Engineer: The target is OraA/RecX from Eubacteriales, an SOS response regulator that interacts with RecA. The sequence may cover just one domain, and the design is a 69-residue minibinder.

Target: MSDNSSTKEAVTCAIRHIGTGVYSSGKIRIYLIQKGYSDSVSTDAVKHLVATGYIDDMRASRKVLAARSGKKQESRQYIYKRLLEAGIDSNCADDIVATLDCDAHTCLQLYIASFSGGNRDDYYDREDEFYKLAQLRGYNIETARTAYKMFLDSI

Starting binder: NRSRDSDEEELEELEGIYKYLKNTYNELEDELRDLQRSGGDPEEIEEVKEEIDDVEYPIRFLKKVMDSA

In silico complex, binder last:
Amino acid sequence: MSDNSSTKEAVTCAIRHIGTGVYSSGKIRIYLIQKGYSDSVSTDAVKHLVATGYIDDMRASRKVLAARSGKKQESRQYIYKRLLEAGIDSNCADDIVATLDCDAHTCLQLYIASFSGGNRDDYYDREDEFYKLAQLRGYNIETARTAYKMFLDSI
Amino acid sequence: NRSRDSDEEELEELEGIYKYLKNTYNELEDELRDLQRSGGDPEEIEEVKEEIDDVEYPIRFLKKVMDSA
Repeated sequence: MSDNSSTKEAVTCAIRHIGTGVYSSGKIRIYLIQKGYSDSVSTDAVKHLVATGYIDDMRASRKVLAARSGKKQESRQYIYKRLLEAGIDSNCADDIVATLDCDAHTCLQLYIASFSGGNRDDYYDREDEFYKLAQLRGYNIETARTAYKMFLDSI
Repeated sequence: NRSRDSDEEELEELEGIYKYLKNTYNELEDELRDLQRSGGDPEEIEEVKEEIDDVEYPIRFLKKVMDSA
């Protein structure tokens, strides 16, 4: 395919695929390669979409973070993995994760969102429920225990 | 230089996508209005607002893509 004609075609293909969704430049570049566009055409198409603002990797990153908050909050390690899976480059993902609260604090927020209502007596013998949830969200046991104590102190 | 027919075909498709997005926006605004008038579930209202934001973004920037092509 000629580069200029192919690039404009690839831009339209990307816009059609994006629809109302939110995708990183990395995800769209891989999609275009999958559709049969060359590496150079796919890169140029994505570059154009980024330059116009149609693709915005920070917007895509914010969607990842929003999906992993509240009852779905995850550890910094899991969020890093989610950002990479979303096509955010490793340096950008490192920078984003560096701005997040520490694991103990976000694990506490997970508990607060997940175990509302009640007092210390309601939760005293149920630490295994907290630790299982924290483990599912990527927190190590030491962090889960620390957040559990903080949770009991907060109520 | 691209052929005139190829350029026209791409612009027609982008214009169709733009129309689709605008229609989707209008439908979501109507849905939001109906939910608010009926005292709808706050969670449902927030979901529709997020969908509206997600549609507004590409509407804003698609014209730039079309003009810069």

Where is the site?

Analyst: It spans a target helix bearing T12, I15 and R16, the loops around T20 and Y54, and a helical stretch with R59 and K63. Two binder helices lie against it. All structures here are modeled, and every effect on binding is a prediction from them, not a measurement.

Engineer: The starting binder is our working design. Its F61, in helix 2, rests on target G53 and Y54. What does F61V do?

Analyst: The mutant scores below the working design, so F61 stays. Valine reaches the same residues, while binder E10 loses its hydrogen bond to target T12 and touches K8. The smaller side chain may cover the loop less well, but the contacts give no clear cause.

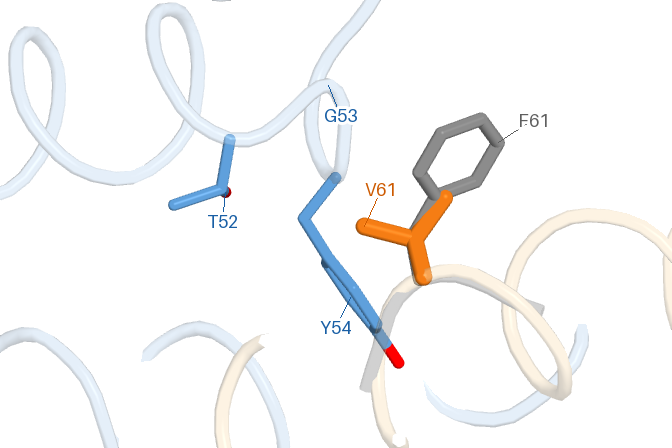
F61V beside target T52, G53 and Y54, with the old side chain gray, the new one orange and target residues blue. Throughout, dashed lines are the polar contacts of just the one model drawn; the text goes by what most predictions agree on, which may be fewer bonds.

Engineer: Binder E10, in helix 1, packs against target T12 and hydrogen-bonds to it. How does E10D fare?

Analyst: It scores about level and is not kept. The shorter aspartate still touches T12 but lacks the hydrogen bond, which suggests that bond contributes little.

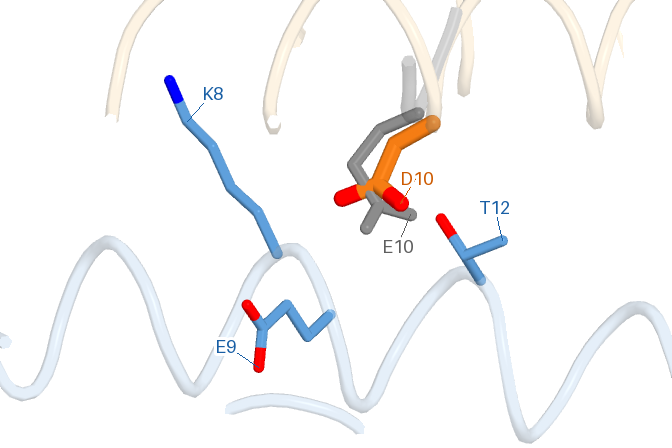
E10D beside target K8, E9 and T12.

Engineer: In helix 1, binder L14 lies against target T12 and I15. In helix 2, V55 meets target T20. What about L14Y with V55I?

Analyst: That mutant is far less likely to bind, by the model, and is dropped. It has no reliable bound pose to read contacts from. Both side chains grow, so crowding is plausible, but neither substitution can be singled out.

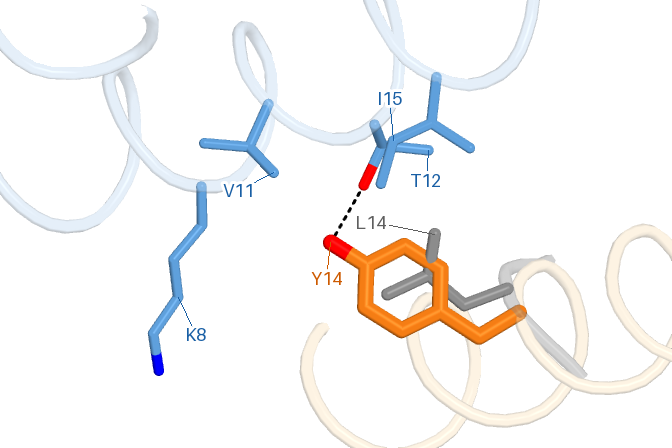
L14Y beside target K8, V11, T12 and I15.

Engineer: Next is E10N with V65I. Binder E10 has its contact with target T12, and V65, late in helix 2, touches target I15, T52 and Y54.

Analyst: The pair scores above the working design and takes its place. N10 rests on T12, and I65 keeps valine's partners. Binder S6 gains a hydrogen bond to target E9, while binder S68 loses one to target H48. Isoleucine may fill the largely nonpolar patch better, and asparagine removes a negative charge near target E9. Either could be responsible.

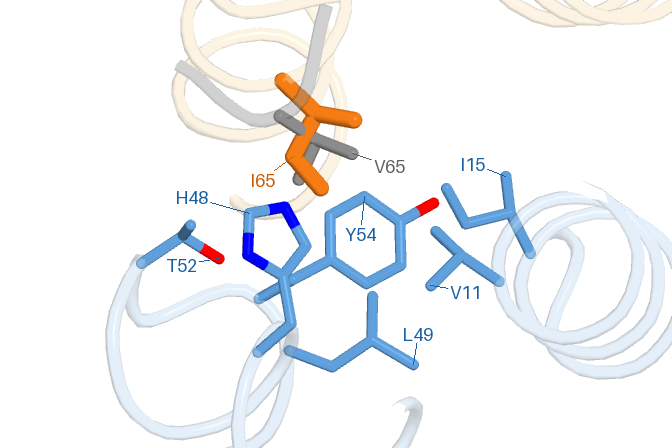
V65I beside target I15, L49, T52 and Y54.

Engineer: Binder L62, in helix 2, sits against target I15 and Y54. What happens with L62E?

Analyst: It scores far below, with no dependable placement on the target, so leucine stays. Burying a carboxylate against those hydrophobic side chains would probably strip away its water without supplying a compensating charge.

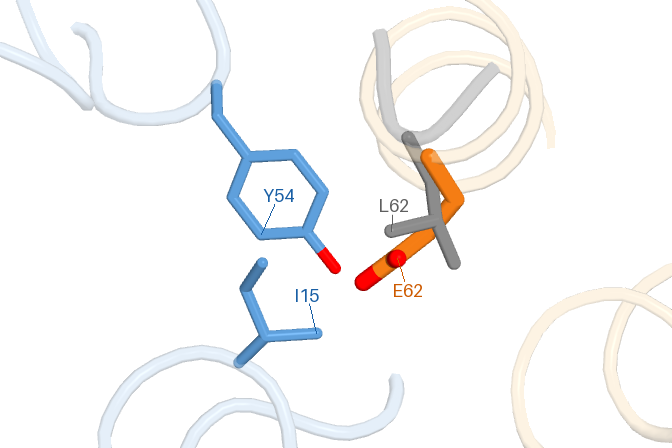
L62E laid onto the earlier design's pose, beside target I15 and Y54.

Engineer: Binder P58, also in helix 2, touches target Y54. And P58H?

Analyst: By the model, this mutant is more likely to bind, and it becomes the working design. H58 packs against target I18, T20 and Y54 and hydrogen-bonds to the backbone of G21. Binder Y20 now meets target T20, and binder D54 meets target V22. Binder S6 loses its bond to target E9, and binder I65 leaves target I15. Histidine's polar ring seems suited to a loop offering both packing surface and exposed backbone. Removing proline may also steady the helix.

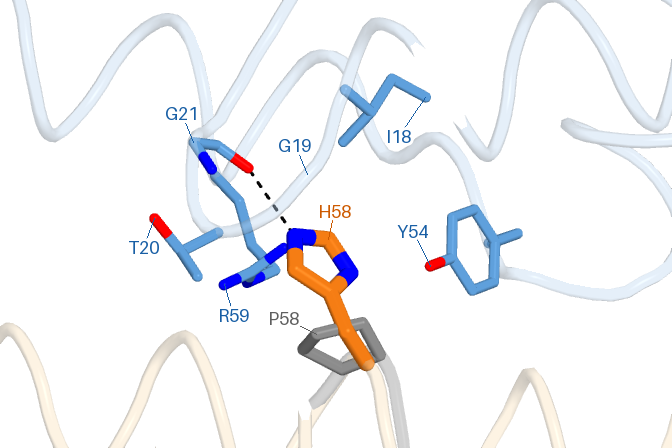
P58H beside target I18, T20, G21 and Y54.

Engineer: In helix 1, binder I17 contacts target I15 and R16. Does I17V matter?

Analyst: The score barely moves, and I17 is retained. Valine keeps both partners, so the extra carbon appears dispensable. Elsewhere, binder L21 reaches target T20 and binder N10 slips off target T12.

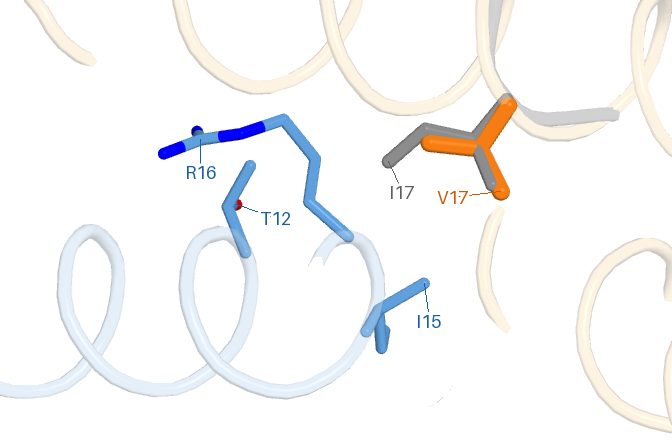
I17V beside target T12, I15 and R16.

Engineer: Binder F61 now touches target T52 as well as G53 and Y54. What does F61V do in this background?

Analyst: This time it scores about even with the working design, which keeps F61. Valine holds the same partners. Binder L21 meets target T20, and binder D54 shifts a salt bridge from target K63 to R62. The substitutions adopted since the earlier F61V mutant may make the ring less important, so its value seems to depend on context.

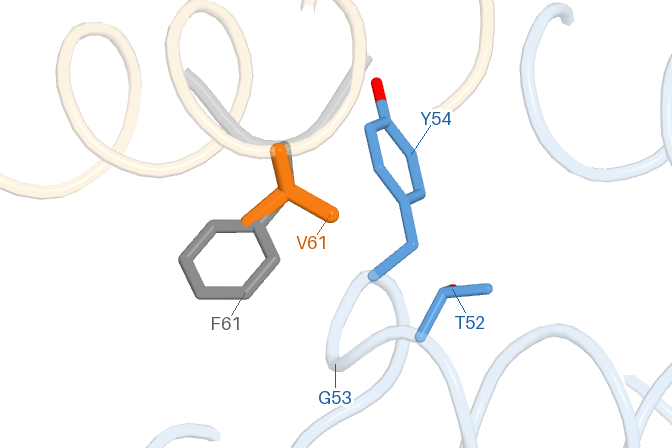
F61V in the updated binder, beside target T52, G53 and Y54.

Engineer: Binder Y57, in helix 2, hydrogen-bonds to the backbone of target G53 and packs against G53, Y54 and R59. What about Y57I?

Analyst: The model makes it less likely to bind, so tyrosine remains. I57 touches only R59, and binder D54 loses its salt bridge to that arginine. Isoleucine lacks both the reach and the hydroxyl, which probably explains the lost hold on the loop.

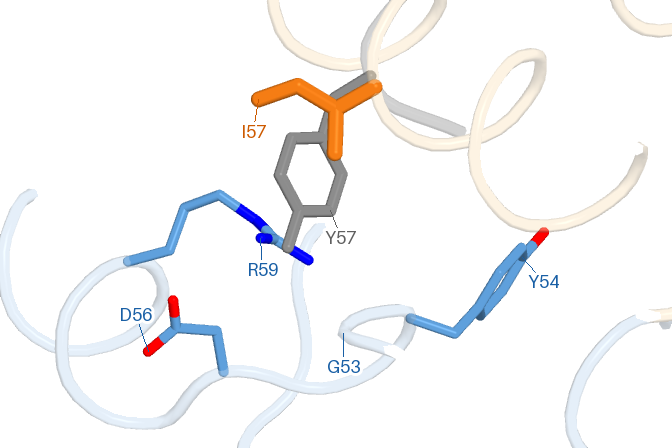
Y57I beside target G53, Y54, D56 and R59.

Engineer: In helix 1, binder E13 touches target T12 and forms a salt bridge with R16, while binder L14 rests on target T12 and I15. How does E13Y with L14M fare?

Analyst: It scores far below the working design and is discarded. Y13 packs on T12 and R16 and hydrogen-bonds to R16, while M14 keeps T12 but loses I15. New contacts join binder L21 to target T20, binder D53 to target R59, and binder D54 to target R62. Losing leucine's fit against I15 may be costly, though the bulky tyrosine could also contribute.

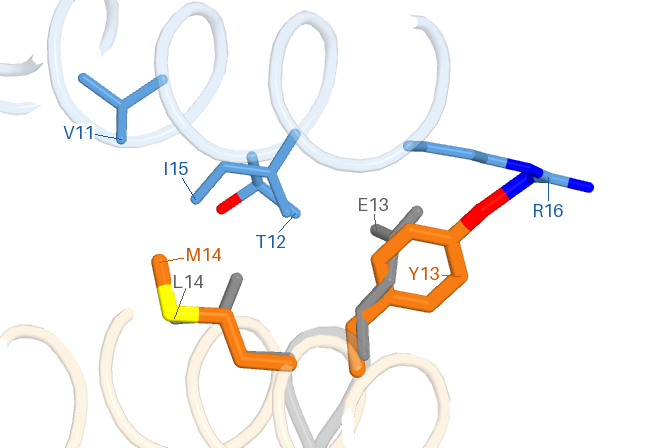
E13Y and L14M beside target V11, T12, I15 and R16.

Engineer: And E13L alone, at that same binder position facing target T12 and R16?

Analyst: It is about as likely to bind, by the model, and E13 stays. Leucine keeps T12 and gives up the salt bridge. That suggests losing the bridge does not by itself explain the previous mutant's drop.

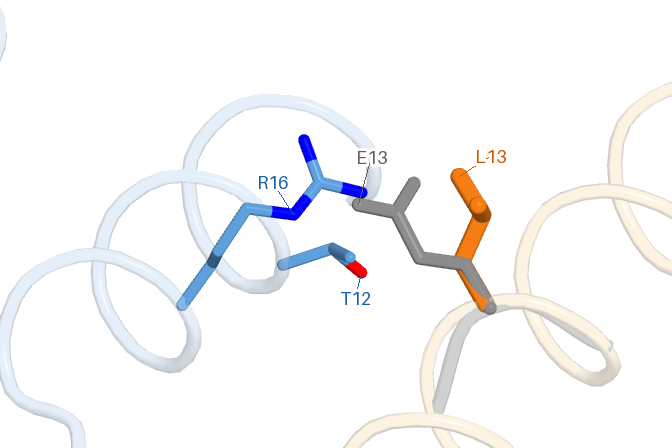
E13L beside target T12 and R16.

Engineer: Binder D5, early in helix 1, has no lasting target contact. Binder D54, in helix 2, touches target V22 and forms salt bridges with R59 and K63. What about D5K with D54N?

Analyst: The score is essentially unchanged, and neither is adopted. K5 makes no lasting contact either. N54 keeps V22 and hydrogen-bonds to R59, while binder D53 forms a salt bridge with that arginine, perhaps compensating. Binder N10 loses target T12.

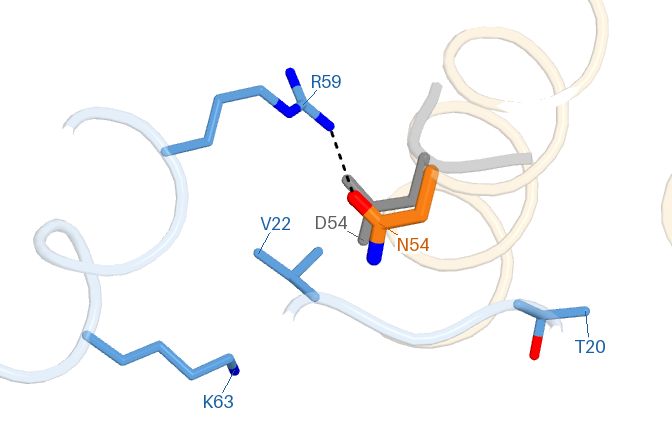
D54N beside target T20, V22, R59 and K63.

Engineer: Take L14N with Y57T. Binder L14 covers target T12 and I15, and binder Y57 spans target G53, Y54 and R59.

Analyst: This pair is much less likely to bind, by the model, and is set aside. N14 touches and hydrogen-bonds to T12 but loses I15. T57 only grazes R59, and binder D54 loses its salt bridge there. Small polar side chains probably leave both patches poorly covered, though their shares of the loss cannot be separated.

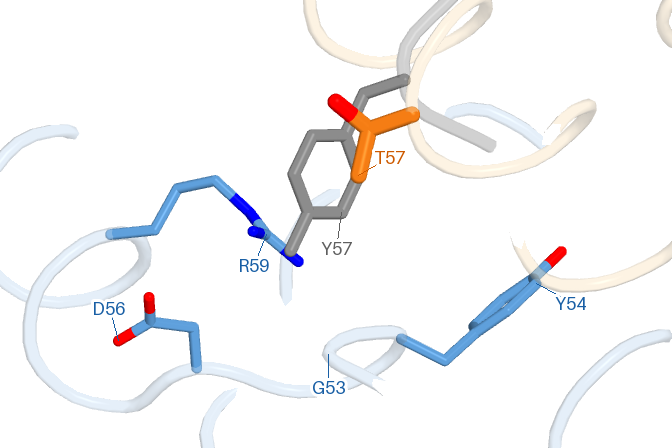
Y57T beside target G53, Y54, D56 and R59.

Engineer: Binder R2 and S3 begin helix 1, and neither holds a steady target contact. What do R2H and S3G do?

Analyst: Together they score on a par with the working design and are not carried forward. Neither new residue engages the target, which likely explains the result. Binder N10 again comes off target T12.

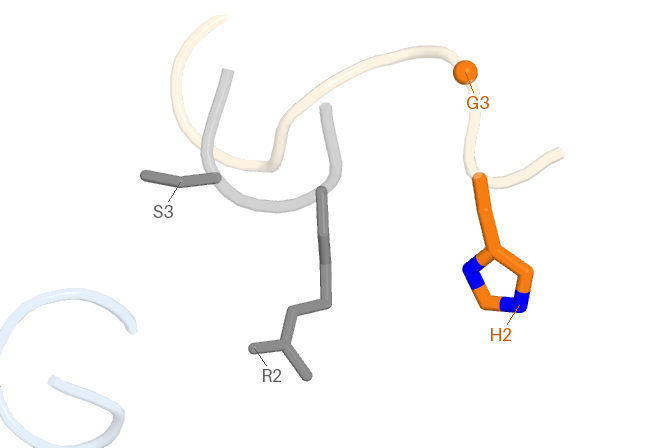
R2H and S3G, with the old binder laid onto the new pose and no target residue close enough to draw.

Engineer: What about binder D54N alone, at the position contacting target V22, R59 and K63?

Analyst: It scores about the same, so D54 stays. Asparagine keeps V22 and replaces the salt bridges with a hydrogen bond to R59, and binder N10 loses target T12. With no new bridge from binder D53 this time, a neutral polar side chain appears sufficient.

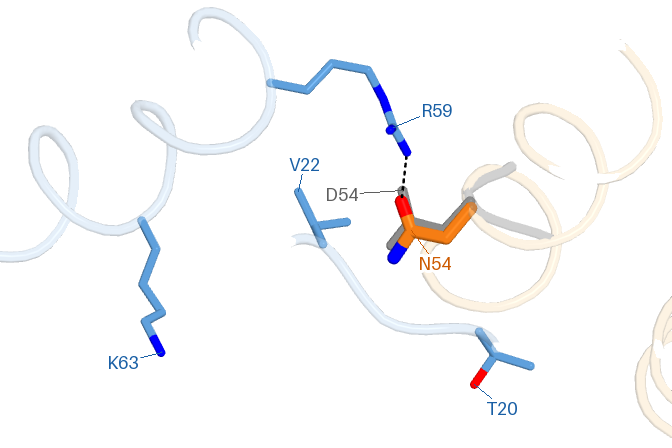
D54N as a single substitution, beside target T20, V22, R59 and K63.

Engineer: Binder R2 in helix 1 and E47 in helix 2 both lack stable target contacts. How does R2H with E47R do?

Analyst: Predicted binding hardly changes, and the working design stands. Both positions stay out of the interface, which probably makes even the charge reversal tolerable. Binder D53 pairs with target R59, and binder D54 trades target K63 for R62.

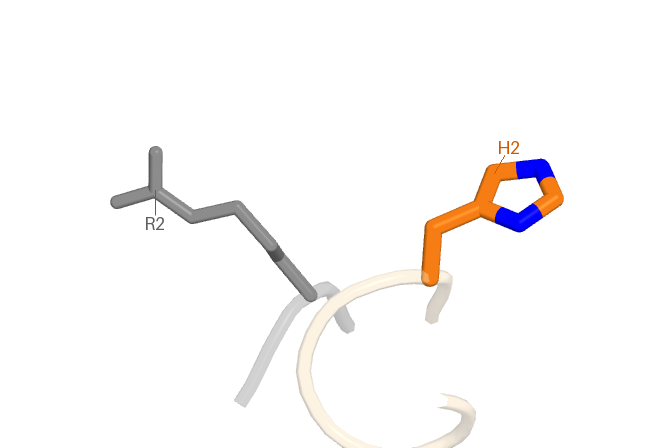
R2H, with no target residue close enough to draw.

Engineer: Which design is best overall?

Analyst: The one carrying E10N, P58H and V65I. It scores far above the starting binder, and its interface is predicted with confidence.

Final binder: NRSRDSDEENLEELEGIYKYLKNTYNELEDELRDLQRSGGDPEEIEEVKEEIDDVEYHIRFLKKIMDSA

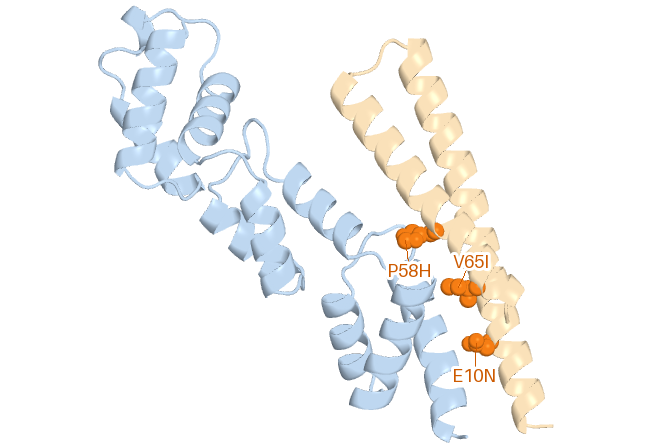
The final complex, with the target pale blue, the binder pale orange and side chains that differ from the start as orange spheres.

Engineer: So what does this target want from a binder?

Analyst: The predictions favor hydrophobic cover for target I15 and Y54, with polar groups that reach the loop backbones. On the binder, that means leucine at 62, tyrosine at 57 to reach target G53, and histidine at 58 to engage the loop from target I18 to G21. Leucine at 14 also looks important, though it is only ever replaced alongside another residue. I65 and N10 are favored as a pair.

There is more latitude elsewhere. Binder position 17 accepts valine, as does 61 in the improved background, and the salt bridges from binder E13 and D54 each appear optional. The predictions argue against a negative charge at binder 62, shorter nonaromatic side chains at 57 and, more tentatively, disturbing the fit of binder L14 against target I15.